The surface this binder covered was a run of β-strands and their neighbouring loops, on the gamma-butyrobetaine hydroxylase-like N-terminal domain-containing protein from Pirellula sp. SH-Sr6A.

The target sequence: MMHRPKSLKLSPRRSLEIEWDDGAVLDYPFRHLRDACPCATCKEKKRASDGKPANPLAILAPSETVPLSVAEVRPVGNYAYNIGFSDGHSSGLFTIEYLRQIGKPMPPP

The starting design, a 65-residue minibinder: NNYDDIEAEIDDDGRVIVHIRSPRYKIISVIRFDNDDYIEIFVYVYDIENGELELFIFFIDKPRR

Here is the predicted structure of the unmutated complex.
């Protein structure tokens, strides 16, 4: 009974829309995906431990005005996707089962 | 119907064929990921109406044997 994605769209609402093989279409606002990342914090902490100085206060960071978006989607094995975000967070691993769980109903047109 | 504006398949020669049924989309890249049971096809397109990148993922089952 495993559902699989058929397509992913990056919608104008800054969300992913995933059409699943059972006909369901679910909505994934980018902020929701970013907040729901199951392993990103641990992987991000390991990668961020490179000791970069605190440049968030280096004034006018070049990407400070860029809205959050999904920059990359890559399959991992037969059961997950690695999702990279435009804020530089790229270590999120989302299983297909988890994506089905966290999807939201599509808003009305 | 509306979600069928783009479609991907594998022909008999093993080539990936992408069908675009709307002038809304411009193909940016097509990436194939193989495994033993199926092929995933990632089709990145530019959506001219939204001005944003869109990714379509298609699963194509491999014949057993």
């Amino acid at each position: 009974m495993m559902h699989r994605p058929k397509s992913l769209k990056l919608s104008p609402r800054r969300s992913l829309e995933i059409e699943w093989d059972d006909g369901a279409v679910l909505d994934y606002p980018f902020r929701h995906l970013r907040d729901a990342c199951p392993c990103a914090t641990c992987k991000e902490k390991k990668r961020a431990s490179d000791g970069k100085p605190a440049n968030p206060l280096a004034i006018l960071a070049p990407s400070e005005t860029v809205p959050l978006s999904v920059a990359e989607v890559r399959p991992v094995g037969n059961y997950a996707y690695n999702i990279g975000f435009s804020d530089g967070h790229s270590s999120g691993l989302f299983t297909i089962e988890y994506l089905r769980q966290i999807g939201k109903p599509m808003p009305p047109p | 119907n509306n979600y069928d504006d783009i479609e991907a398949e594998i022909d008999d020669d093993g080539r990936v064929i992408v069908h675009i049924r709307s002038p809304r989309y411009k193909i940016i890249s097509v990436i194939r990921f193989d495994n033993d049971d199926y092929i995933e096809i990632f089709v990145y397109v530019y959506d001219i109406e939204n001005g944003e990148l869109e990714l379509f993922i298609f699963f194509i089952d491999k014949p057993r044997r």

Structures and outcomes alike were computed, so every verdict came from a prediction rather than a laboratory experiment.

At the start, the binder's fifth strand lay along target S7 and L8, with a backbone hydrogen bond to L8, while its fourth strand reached target V73, P75, N78 and Y81. A script chose the changes, and each candidate was built on and compared with the best design so far, the baseline. Throughout, a "position" belongs to the binder.

## Candidate 1: positions 53, 54 and 58

The first candidate combined L to Y at position 53, E to K at position 54 and F to Y at position 58. The modelled interaction got weaker. On the fifth strand, binder L53 and E54 had only grazed target L10 and K9, and binder F58 had no consistent contact. Afterwards the binder could not be placed reliably, leaving the cause open. The starting design remained the baseline.

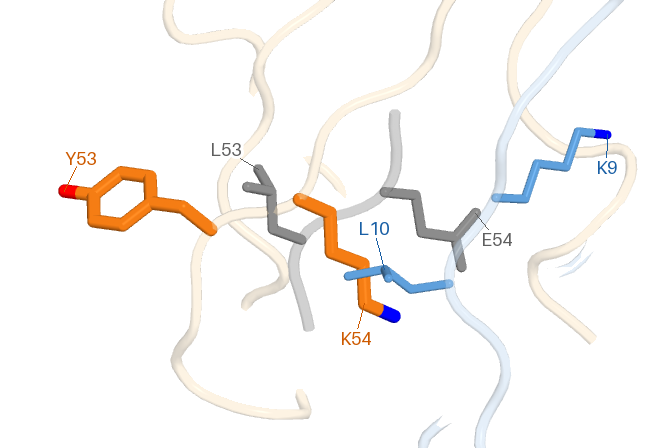
L to Y at position 53 and E to K at position 54 near target K9 and L10, with old side chains gray, new ones orange and target residues blue. These views use one predicted model apiece and draw its polar contacts as dashes; the text goes by what most predictions agree on, which may be fewer bonds.

## Candidate 2: position 50

With N to F at position 50, the modelled interaction stayed about the same. This loop residue went from brushing target P12 to resting against it, as suits an aromatic ring beside proline. Meanwhile the backbone hydrogen bond from binder L55 moved from target L8 to L10, and other contacts came and went. The change was not kept.

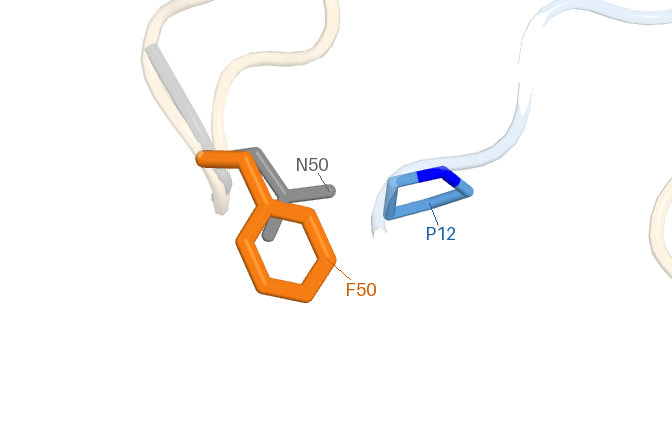
N to F at position 50 beside target P12, with the old binder laid onto the new pose.

## Candidate 3: position 44

Y to E at position 44 weakened the modelled interaction. From the fourth strand, the tyrosine had hydrogen-bonded to the backbone of target V73; with glutamate, no dependable binding arrangement emerged. A shorter, charged side chain probably could not replace that reach or ring surface. The tyrosine stayed.

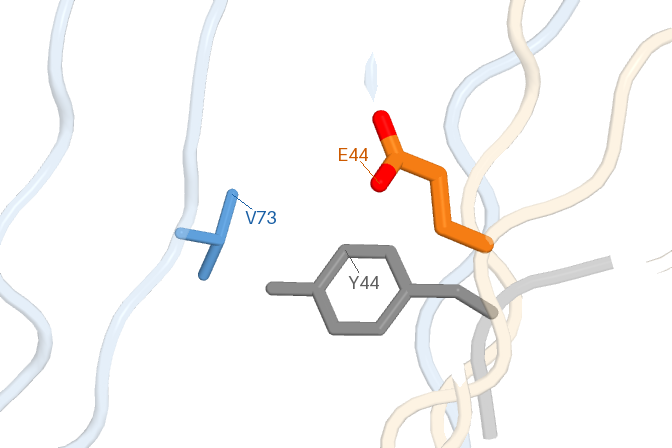
Y to E at position 44, with target V73.

## Candidate 4: positions 40, 42 and 59

Next came E to L at position 40, F to W at position 42 and F to V at position 59, and the modelled interaction was weaker. Binder E40 had touched target P75, binder F42 had covered target V73, P75 and Y81, and binder F59 had met target R4. The new complex was too uncertain to show which change mattered, and all were discarded.

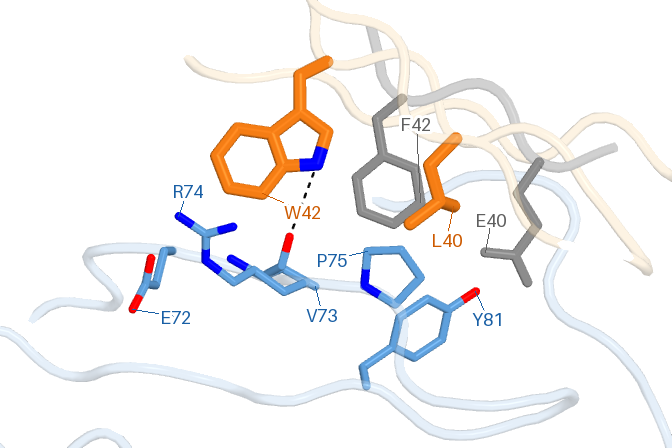
F to W at position 42 and E to L at position 40, with target V73, P75 and Y81.

## Candidate 5: position 38

Y to F at position 38 made no real difference to the modelled interaction. Removing the hydroxyl cost this fourth-strand residue its hydrogen bond to the backbone of target N78, but the ring still lay against N78. That bond therefore seemed dispensable, although contacts also shifted elsewhere. The baseline stood.

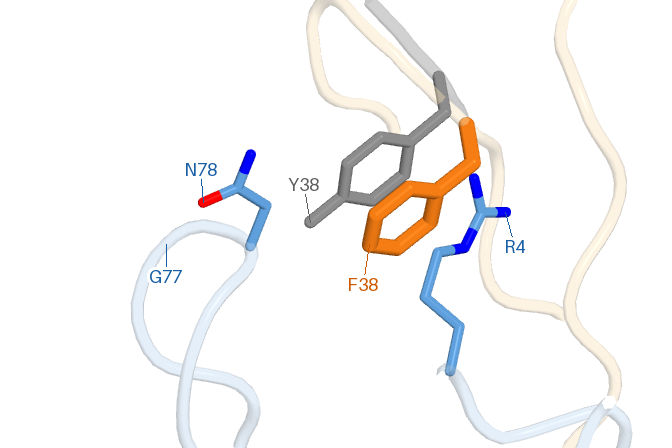
Y to F at position 38, with target R4, G77 and N78.

## Candidate 6: positions 50, 56 and 59

This candidate carried N to Y at position 50, F to W at position 56 and F to P at position 59. The modelled interaction got stronger. Binder Y50 settled against target P12, and position 56 moved from target S7 to K9, whose long side chain suits a broad ring. Position 59 left target R4 for P5, K6 and L8.

Elsewhere, binder Y3 gained a hydrogen bond to target E17, and binder N35 one to the backbone of target G77. The fifth strand seemed to have slid along the target, but no single change could be credited. This became the baseline.

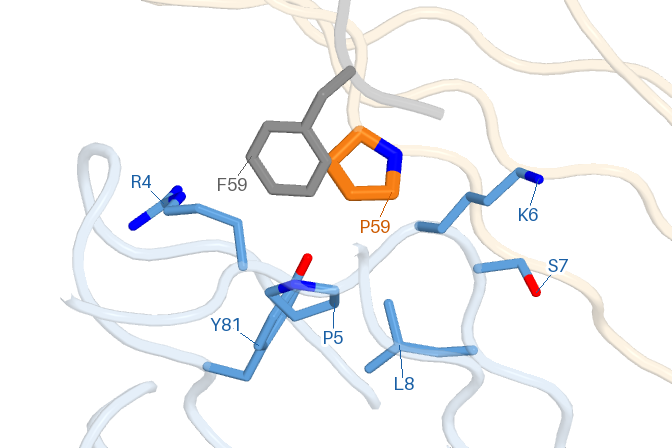
F to P at position 59, with target R4, P5, K6, L8 and Y81.

## Candidate 7: position 25

After Y to H at position 25, the modelled interaction weakened. This third-strand residue lost only a faint contact with target K9, which explained little. However, binder N35 also lost its bond to target G77, and binder F42 left target P75, so the tyrosine may have supported the interface indirectly. It was retained.

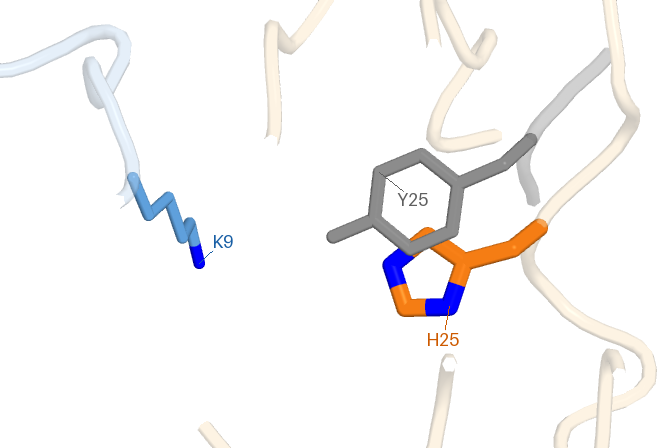
Y to H at position 25, with target K9.

## Candidate 8: position 33

F to L at position 33 gave a weaker modelled interaction. The phenylalanine, also on the third strand, had just reached target P75, and leucine made no lasting contact. Again binder N35 and F42 let go of target G77 and P75, despite gains that included a salt bridge from binder E54 to target K9. Perhaps the ring helped position its neighbours. The change was dropped.

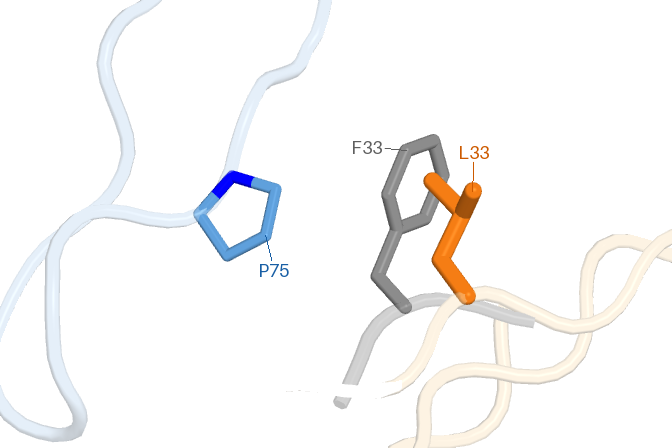
F to L at position 33, with target P75.

## Candidate 9: position 54

The change E to M at position 54 left the modelled interaction essentially level. Methionine leaned on target P12 just as glutamate had, suggesting that this contact needed no negative charge. The baseline kept its glutamate.

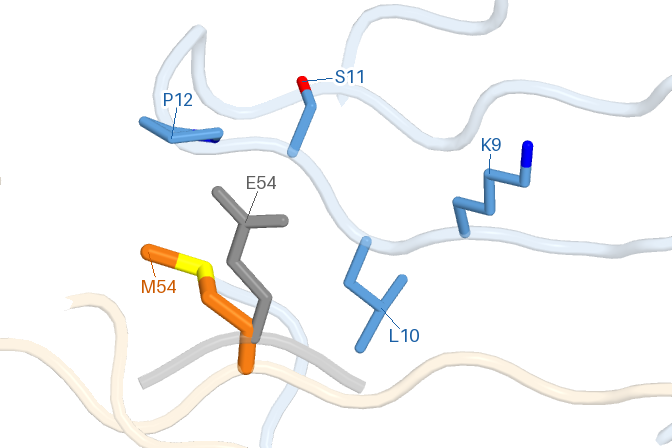
E to M at position 54, with target K9, L10, S11 and P12.

## Candidate 10: positions 38 and 55

Y to W at position 38 was paired with L to Q at position 55, and the modelled interaction came out weaker. Tryptophan kept contact with target N78 and added R4, but lost the tyrosine's hydrogen bond, which in this baseline went to the backbone of target G77. Glutamine preserved both the backbone bond and the packing with target L10, though a polar side chain may suit that leucine less well. Neither change could be singled out, and neither was kept.

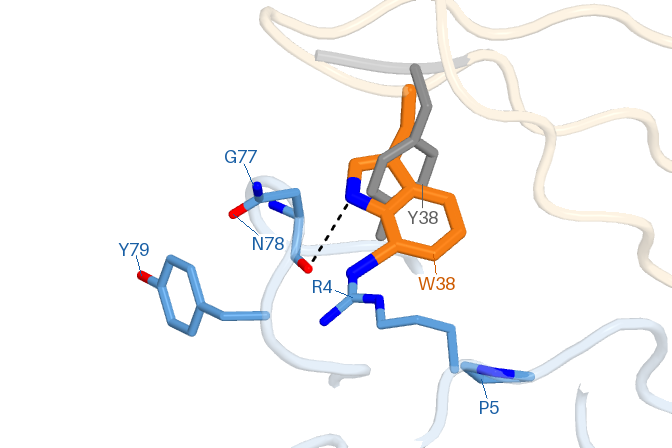
Y to W at position 38, with target R4, G77 and N78.

## Candidate 11: position 40

With E to Y at position 40, the modelled interaction grew stronger. Glutamate had lain against target P75 and Y81 and hydrogen-bonded to Y81. Tyrosine touched the same residues but bonded to the backbone of target G77 instead. An uncharged ring plausibly suited the proline and tyrosine better, while its hydroxyl served the loop. This was the new baseline.

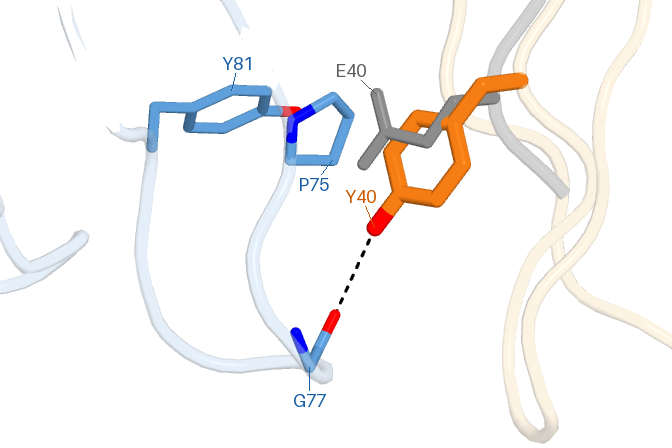
E to Y at position 40, with target P75, G77 and Y81.

## Candidate 12: position 58

F to H at position 58 made the modelled interaction weaker. Phenylalanine had sat against target S7, whereas histidine only skimmed K6 and S7, and binder D37 lost contact with target N78. The smaller, more polar ring probably covered this strand less well. Phenylalanine stayed.

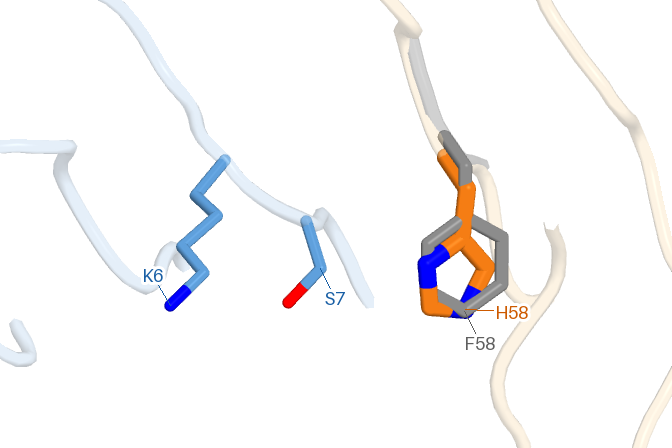
F to H at position 58, with target K6 and S7.

## Candidate 13: position 54

When E to K at position 54 was tried alone, the modelled interaction became far weaker. In this baseline the glutamate formed a salt bridge with target K9. Lysine still touched target P12 but lost the bridge, and relief of like-charge pairings elsewhere did not compensate. Since neutral methionine had been tolerated earlier, the likely problem was a positive charge near K9, beyond the missing bridge. The change was rejected.

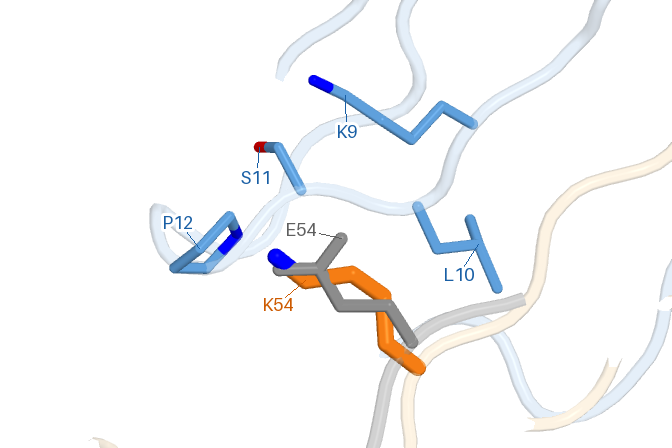
E to K at position 54, with target K9 and P12.

## Candidate 14: position 56

Following W to Y at position 56, the modelled interaction was weaker. Tyrosine still lay against target K9 and even added a hydrogen bond to it. Tryptophan's larger face apparently mattered more than an extra bond to a lysine that water could readily satisfy. Tryptophan was kept.

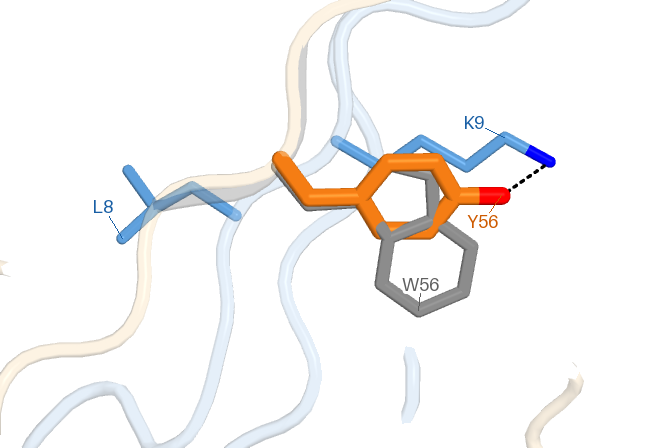
W to Y at position 56, with target L8 and K9.

## Candidate 15: position 3

Y to F at position 3 strengthened the modelled interaction. In the binder's N-terminal loop, tyrosine had contacted target E17 and V25. Phenylalanine kept those and also reached target S7, K9, I18 and E19. Without the hydroxyl, the ring could presumably settle deeper among these strands. Binder N1 also met target V25, and binder N2 hydrogen-bonded to target K9. The candidate became the baseline.

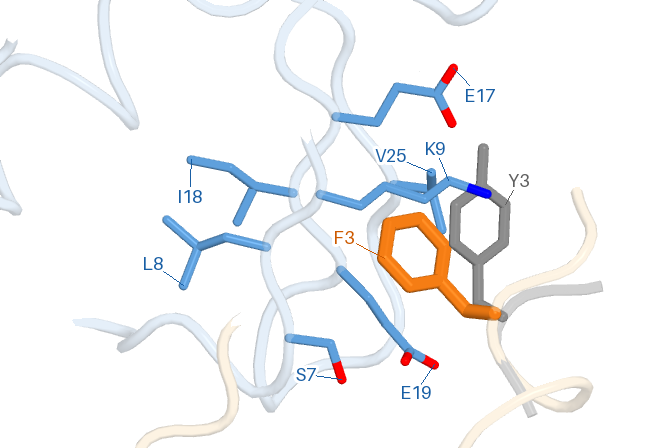
Y to F at position 3, with target S7, K9, E17, I18, E19 and V25.

## Candidate 16: positions 3, 35 and 59

Here F to M at position 3 came with N to R at position 35 and P to T at position 59. The modelled interaction got much weaker. Methionine lost target I18 and V25, and arginine lost the bond to the backbone of target G77. Threonine traded proline's packing against target K6 and L8 for a backbone hydrogen bond with K6. Binder Y40 also left target Y81. Any of these losses could have contributed, and the baseline held.

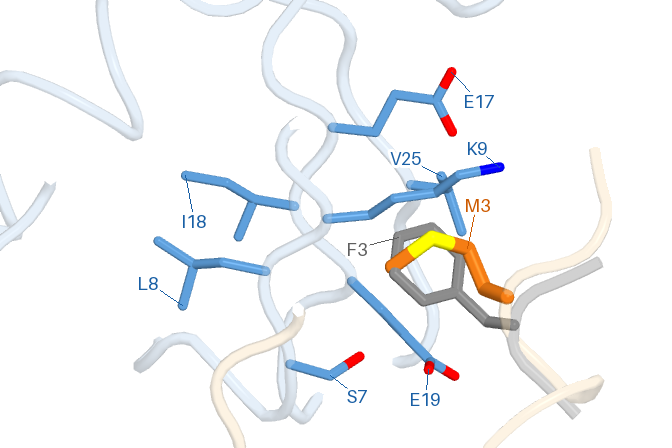
F to M at position 3, with target S7, K9, E17, I18, E19 and V25.

## Candidate 17: positions 2, 42 and 50

N to T at position 2, F to L at position 42 and Y to F at position 50 together left the modelled interaction far weaker. Threonine kept the hydrogen bond to target K9, and binder F50 stayed against target P12. Leucine, however, lost contact with target P75, and binder N1 came away from target V25. The missing ring at position 42 was a plausible cause, though it was not tested alone. Nothing was carried forward.

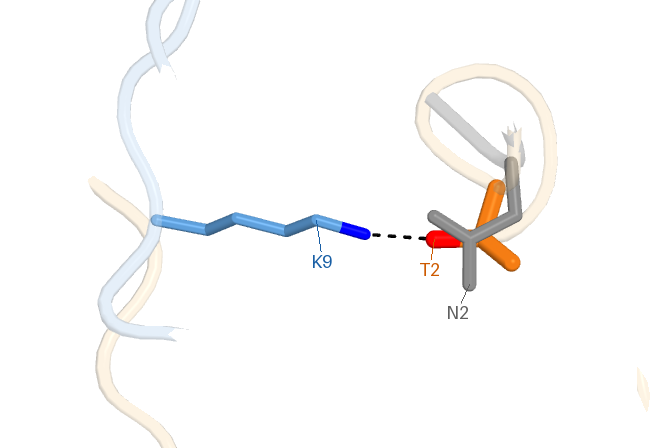
N to T at position 2, with target K9.

## Candidate 18: positions 42 and 61

With F to Y at position 42 and D to P at position 61, the modelled interaction got stronger. Position 42 exchanged its packing against target P75 for a hydrogen bond to the backbone of target V73, within reach of the added hydroxyl. Position 61 had no consistent target contact before or after, but proline may have stiffened the end of the fifth strand. Their contributions could not be separated, and both were kept.

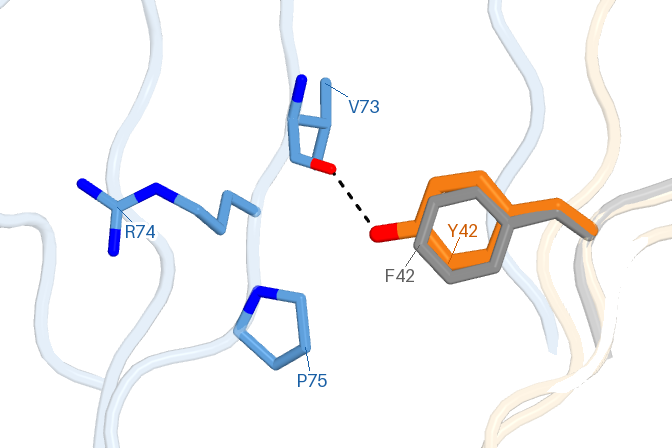
F to Y at position 42, with target V73, R74 and P75.

## The resulting design

Candidate 18 was the overall best, with a confidently predicted interface and a far stronger modelled interaction than the starting design. It had gained F3, Y40, Y42, Y50, W56, P59 and P61.

Its sequence: NNFDDIEAEIDDDGRVIVHIRSPRYKIISVIRFDNDDYIYIYVYVYDIEYGELELWIFPIPKPRR

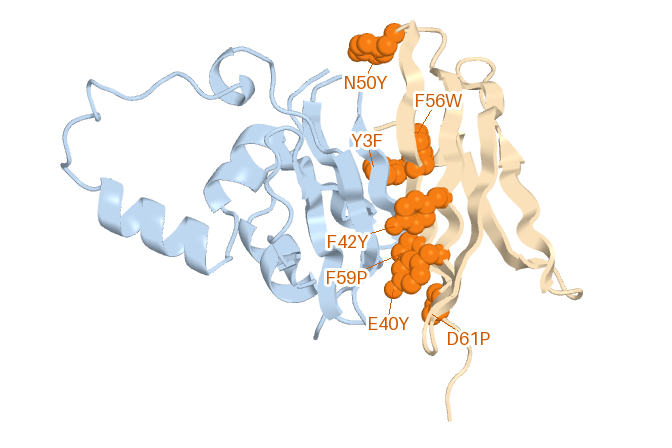
The whole final complex, with the target pale blue, the binder pale orange and side chains that differ from the start as orange spheres.

## What the predictions favored

The predictions favored a binder strand paired with the target's backbone, binder L55 to target L10 and binder I57 to target L8, with rings around it. Single changes supported tryptophan at position 56 against target K9, phenylalanine at position 58 against target S7, and phenylalanine at position 3 in the patch around target E17, I18 and V25. Binder Y50 on target P12 and binder P59 on target P5, K6 and L8 were supported only as part of a group.

Around target P75, the predictions favored tyrosine at position 40, combining ring contact with a bond to the backbone of target G77. Tyrosine at position 42, bonded to target V73, also fitted, though it arrived alongside binder P61. Position 38, beside target N78, tolerated tyrosine or phenylalanine.

The clearest thing to avoid was a positive charge at position 54, near target K9, where glutamate or neutral methionine was acceptable. The predictions also disfavored the smaller replacements tried for the rings at positions 25, 33, 44, 56 and 58, even where direct contact was faint or a new hydrogen bond was on offer.